# Tuning a minibinder against sporulation protein YqfC

The target, YqfC from Caldicellulosiruptor (possibly one domain of it): MKKSKTLKEVIQASQVPREIITNEPRITLIGEDEVVVENHKGLILYEEGLVKINTVRHPLYIKGSGLLIKKMDEEVMVISGRIRSIEYISLNEEKEK

The starting design, an 87-residue minibinder: DKELKPLSRLKVEVSKQDNGDYDITINVRYSDGEEATLTATMPKDSDETLEEKLEEVYEAILENFNISEMDAKVVFLNVKFKVKELQ

Predicted starting complex, target first:
């Protein structure tokens, strides 16, 4: 079976849109004690009760107690601890609903 | 010789000078309330690649803070992110 002529079209048939290079944060809460943040842009603040994470959208606030970054690489951050809230509201939490 | 302490707070600031050098300031607070600061300049005019210069920053973090390798990686990645934002 000799099919080397189809390489270029097979690449197009994969249908992986280039515009899906998304910087959208993806947040996964596992139970009440672990949060996985994908597509983060690093930390703004790391404290025992607050982890503030940069994203292409609004800063992400993870609030709780005993917060610890278990793992971090360029794409994924894993935070453990007692998670009380996950908030993505940006500049002023006192703003209108 | 160093006693390792968990981090309780981290702040990283990076700015780019007019000449293209990066100024890096790293402030940590340990779990016992002590604070430490590392300041460094990453020169633009260097024979080293960006990755080699960043490796030197990682080593400096390990040498100047009493933190675990895992915490040092957290600090380092935040420097790396901010440097890359300014390229």
């Amino acid at each position: 079976m000799k099919k080397s002529k189809t390489l270029k079209e097979v690449i197009q048939a994969s249908q992986v849109p280039r515009e899906i290079i998304t910087n959208e944060p993806r947040i996964t809460l596992i139970g009440e004690d672990e949060v996985v943040v994908e597509n983060h842009k690093g930390l703004i603040l790391y404290e025992e009760g607050l982890v503030k994470i940069n994203t292409v959208r609004h800063p992400l606030y993870i609030k709780g107690s005993g917060l610890l970054i278990k793992k971090m690489d360029e794409e994924v951050m894993v935070i453990s601890g007692r998670i009380r809230s996950i908030e993505y509201i940006s500049l002023n939490e006192e703003k209108e609903k | 010789d160093k006693e390792l302490k968990p981090l309780s707070r981290l702040k990283v600031e990076v700015s780019k000078q007019d000449n293209g050098d990066y100024d890096i300031t790293i402030n940590v607070r340990y779990s016992d309330g002590e604070e430490a600061t590392l300041t460094a300049t990453m020169p633009k005019d260097s024979d080293e690649t960006l990755e080699e210069k960043l490796e030197e920053v990682y080593e400096a973090i390990l040498e100047n803070f009493n933190i675990s390798e895992m915490d040092a990686k957290v600090v380092f990645l935040n420097v790396k992110f901010k440097v890359k934002e300014l390229q």

The site combined target strand residues, including I44 to E47 and I69, K70 and M72, with loop residues such as H40 to L43, D73 and E74. The binder's first strand lay alongside target Y46 and E47, while its second helix reached from target I69 across to H40.

Every structure here was modeled, so each effect on binding is a prediction rather than a measurement. Each mutant was compared with the parent sequence, meaning the best design up to that point.

## The second helix and the strand beside it

The first mutant paired M70->G with L77->F and gave a predicted loss. Binder M70 had only grazed target K70, while L77 had rested against target M72, D73 and E74. The mutant had no reliable pose, so the two replacements could not be judged separately.

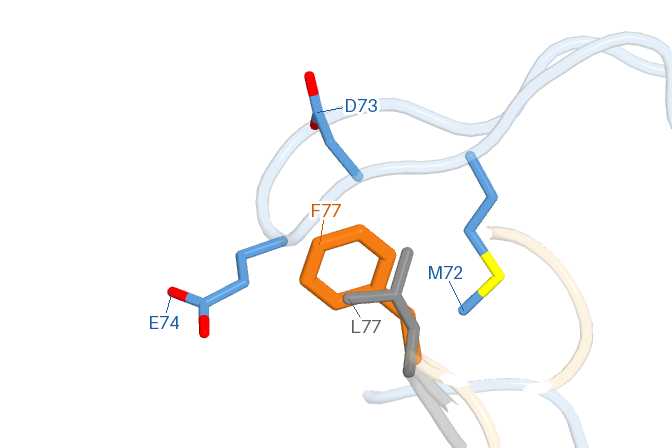
L77->F near target M72, D73 and E74, with the old side chain gray, the new one orange and target residues blue. Dashes in these pictures mark polar contacts in a single prediction; the text counts only contacts that most of the models share.

L10->I with K82->F underperformed in silico. On the first strand, binder L10 had packed against target Y46 and hydrogen-bonded to it backbone to backbone. On the helix, K82 had merely brushed target L43. Isoleucine branches closer to the backbone than leucine and may have fitted less well, but the model could not place this mutant with confidence.

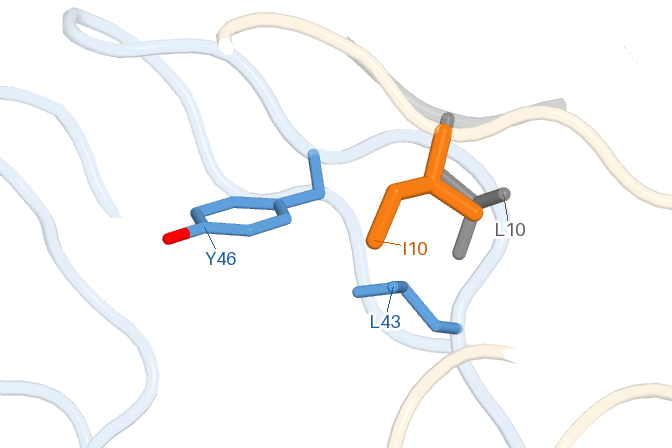
L10->I with target L43 and Y46.

E85->I was predicted to destabilize the complex. Near the helix's end, binder E85 had lightly touched target K41 and N54. The new pose was uncertain, though a hydrocarbon side chain plausibly suited these polar neighbors less well.

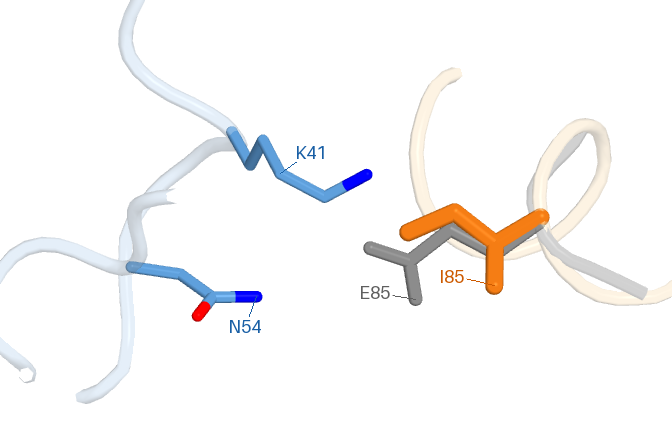
E85->I overlaid on the parent's pose, with target K41 and N54.

N78->D produced a large predicted gain and became the parent sequence. The binder's asparagine had packed on target L43 and hydrogen-bonded to its backbone. Aspartate kept only the packing, while binder M70 settled against target K70 and binder V74 reached target Y46. Better seating of the helix may have mattered more than the lost bond.

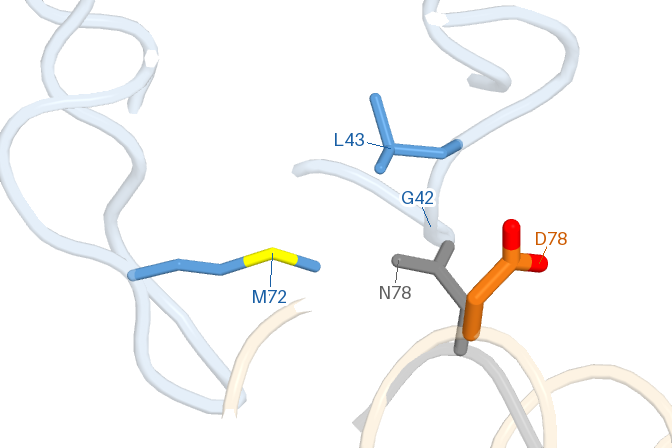
N78->D with target G42, L43 and M72.

## The helix along target residues 69 to 74

With M70->K, the result was a predicted loss. Binder M70 had lain across target I69, K70 and K71. Lysine packed only on target K70, adding a hydrogen bond to the I69 backbone, and binder K73 formed a salt bridge with target D73. These polar contacts apparently did not make up for the narrower packing in this parent.

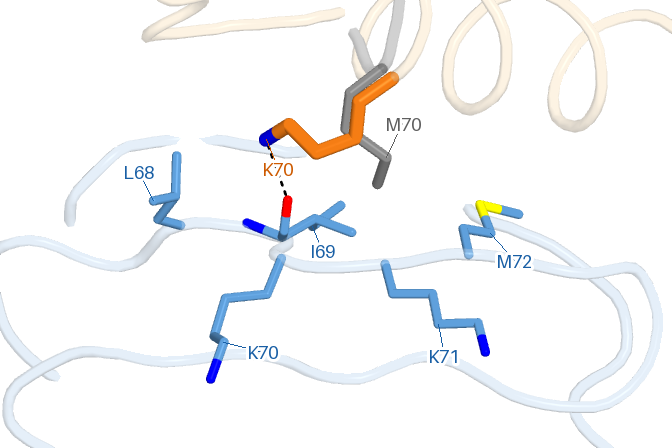
M70->K with target residues L68 through M72.

L7->A plus V74->H underperformed badly in silico. The binder's loop residue L7 had hardly reached target Y46, whereas V74 had nestled among target Y46, I69 and M72. A larger, polar histidine would seem a poor match for that hydrophobic patch, but no dependable pose emerged and neither replacement was tested alone.

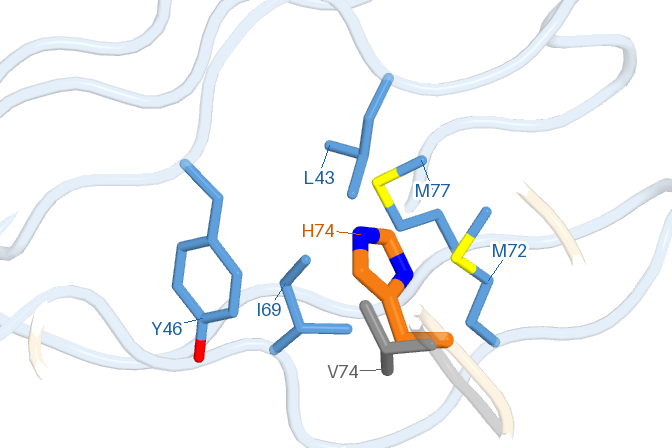
V74->H overlaid on the parent's pose, with target L43, Y46, I69, M72 and M77.

V28->L left predicted binding essentially unchanged and was not kept. Neither residue at this position on the binder's second strand made lasting contact with the target. Elsewhere, binder L7 gained packing on target Y46 and binder R9 a salt bridge to target E47, to no clear benefit.

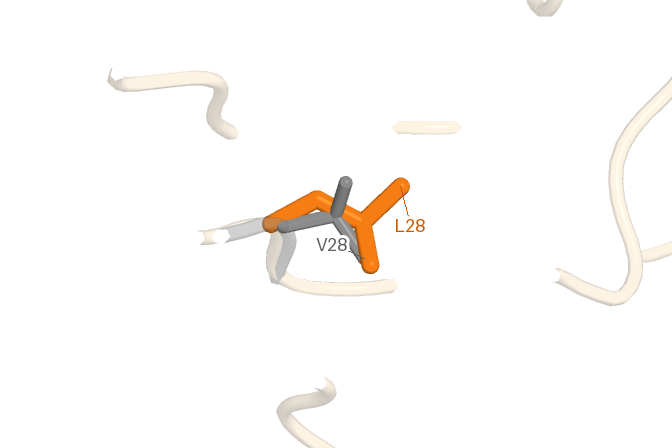
V28->L, with no target residue close enough to be drawn.

L77->F, now on its own, brought a large predicted loss. Binder L77 had packed on target M72 and D73. Phenylalanine reached E74 too, but the binder shifted and its E85 lost a hydrogen bond to target N54. The ring was probably too bulky to leave the helix in place.

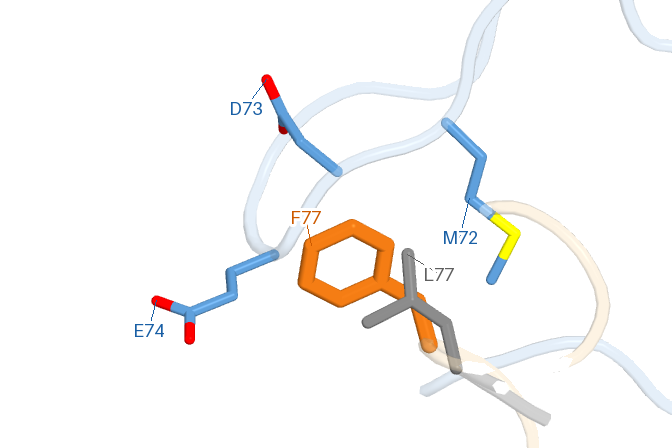
L77->F with target M72, D73 and E74.

The mutant carrying K73->R and K80->R underperformed in silico. At binder position 73, arginine turned a glancing contact with target M72 and D73 into a hydrogen bond to the M72 backbone. At 80, it preserved the salt bridge to target E74. The pose moved, but these contacts did not explain the outcome.

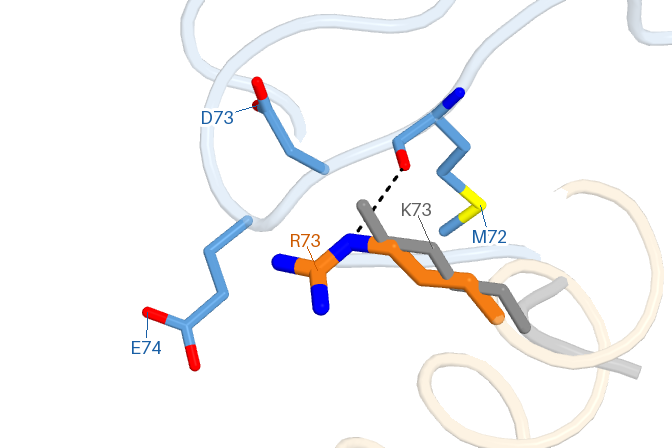
K73->R with target M72, D73 and E74.

## Around target L43 and the 40 to 42 loop

P43->K together with the reversion D78->N gave a predicted loss. Binder position 43, in a loop, had no stable target contact either way. Asparagine at 78 traded packing on target L43 for the old backbone hydrogen bond. Binder F81 gained contact with target M72, while binder S8 lost its packing on target E48. This agreed with the earlier preference for aspartate, though the proline's removal could also have contributed.

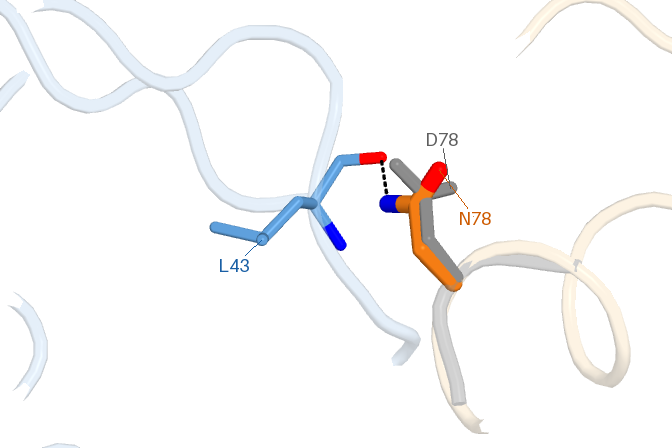
D78->N with target L43.

Combining M70->L, L77->N and F81->H was predicted to destabilize the complex severely. Binder M70 had covered target I69 to K71, L77 had met target M72 and D73, and F81 had lain against target H40, K41, G42 and E74. No trustworthy pose remained. Making both 77 and 81 polar probably removed useful hydrophobic surface.

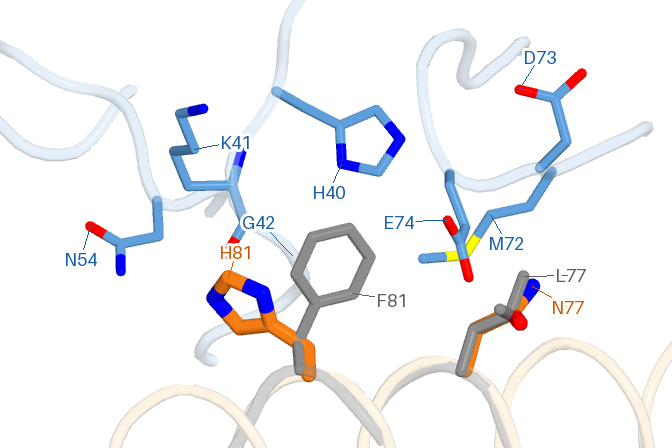
F81->H and L77->N overlaid on the parent's pose, with target H40 to G42, N54 and M72 to E74.

K11->E with D78->T outperformed the parent sequence in silico, and both were carried forward. On the first strand, binder K11 had made no persistent contact, but glutamate packed against target L45. Threonine at 78 kept the packing on target L43, where its methyl group may suit a leucine neighbor. Binder V74 lost touch with target Y46. Either replacement could have supplied the improvement.

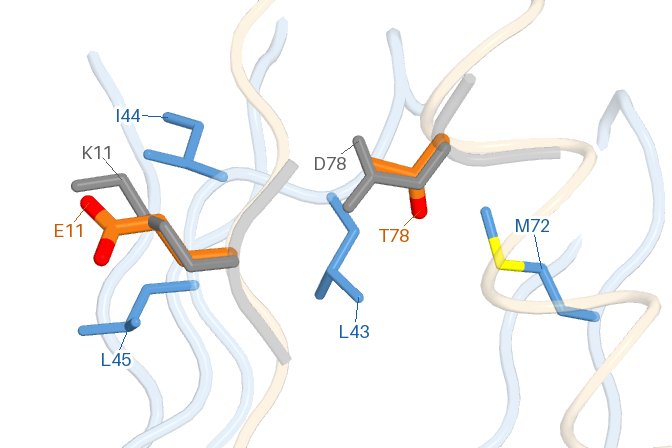
D78->T and K11->E with target L43, I44, L45 and M72.

A large predicted loss followed K82->W and E85->Q. Tryptophan at binder position 82 skimmed target L43 just as lysine had, so its bulk added little contact. Glutamine at 85 exchanged a hydrogen bond to target N54 for one to the target K41 backbone. The contacts alone did not account for so steep a drop.

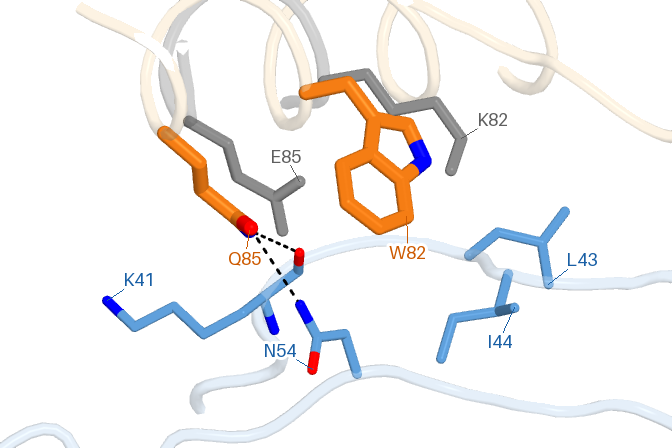
E85->Q and K82->W with target K41, L43, I44 and N54.

## Binder position 70 and the strands

M70->W and L77->M together fell far short of the parent sequence in silico. Binder M70 had packed on target K70 and K71, whereas tryptophan spread from I69 to M72 and hydrogen-bonded to the I69 backbone. Methionine at 77 added target E74 to leucine's contacts with M72 and D73, as phenylalanine had. Broader contact did not mean a better predicted fit.

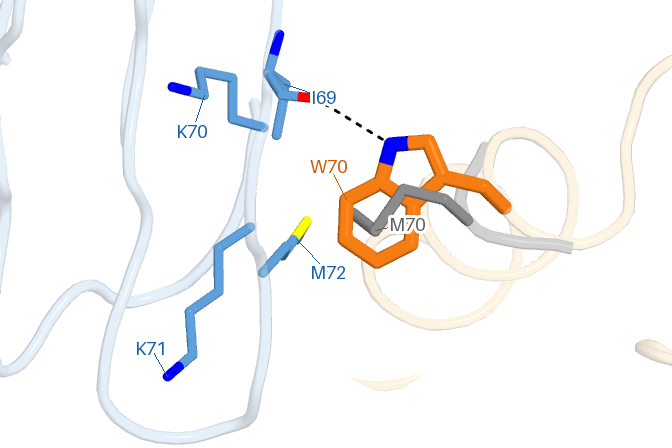
M70->W with target I69, K70, K71 and M72.

The combination of S8->I, M70->I and F81->D also came with a large predicted loss. Binder S8 had paired its backbone with target E48, M70 had touched target K70 and K71, and F81 had covered target H40 to G42 and E74. The mutant's placement was unresolved. One plausible cause was exchanging a broad ring for a short negative side chain beside the acidic E74.

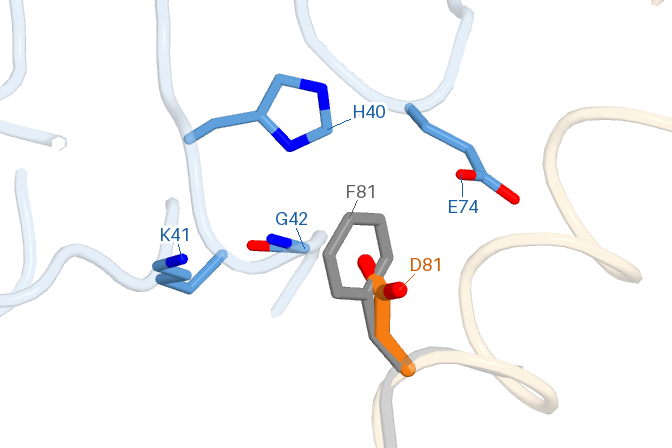
F81->D overlaid on the parent's pose, with target H40, K41, G42 and E74.

V28->L, L54->F and M70->K were jointly predicted to stabilize the complex, making this mutant the parent sequence. Binder positions 28 and 54, the latter on the first helix, had no steady target contact before or after. Lysine at 70 again packed on target K70 and bonded to the I69 backbone, giving up K71. The pose shifted: binder L7 gained packing on target Y46 and binder F81 on target M72, while binder S8 lost its backbone bond to target E48. In an earlier parent, V28->L alone had been neutral and M70->K unfavorable, so the gain may have depended on L54->F, the combination or the changed background.

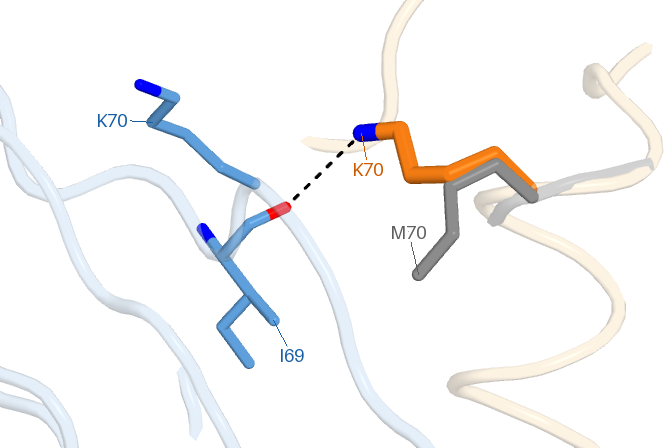
M70->K with target I69 and K70, the old binder overlaid on the new pose.

R9->S made no appreciable difference in silico and was not adopted. Binder R9 had both packed against target E47 and formed a salt bridge with it. Serine kept just the packing, in a shifted pose, suggesting that the charge pair was dispensable.

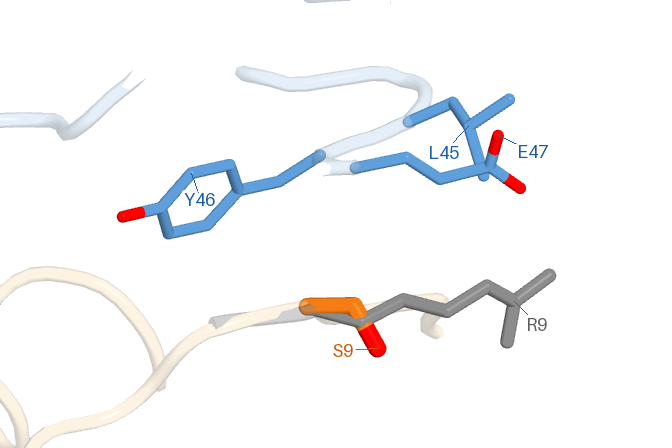
R9->S with target L45, Y46 and E47.

## The whole interface

The best design carried K11->E, V28->L, L54->F, M70->K and N78->T. It far outperformed the starting design in silico, with a confidently modeled interface.

Its sequence: DKELKPLSRLEVEVSKQDNGDYDITINLRYSDGEEATLTATMPKDSDETLEEKFEEVYEAILENFNISEKDAKVVFLTVKFKVKELQ

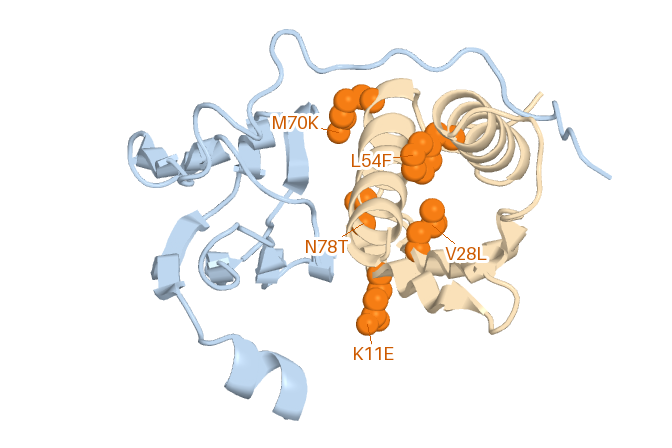
The final complex, with the target pale blue, the binder pale orange and side chains that differ from the start as orange spheres.

The predictions favor a binder that pairs a strand with target Y46 and lays a helix alongside it. On the strand, L10 supplied backbone pairing and packing, supported by nearby L7 on target Y46 and E11 on target L45. Position 9 did not need a positive charge.

On the helix, they favor a small hydrophobe at 74 against target I69 and M72, leucine at 77 against M72 and D73, and phenylalanine at 81 over H40 to G42. Position 78 did best with a short side chain, threonine or aspartate, packing on target L43. Lysine at 80 paired with target E74, while lysine at 70 was favored only alongside other replacements.

The clearest things to avoid are phenylalanine at 77, asparagine at 78 and isoleucine at 85, each disfavored in a single-residue comparison. Polar residues at 74, 77 or 81 also look risky, though they were tried only in combinations. Extra contacts or hydrogen bonds alone were a poor guide to predicted binding at this site.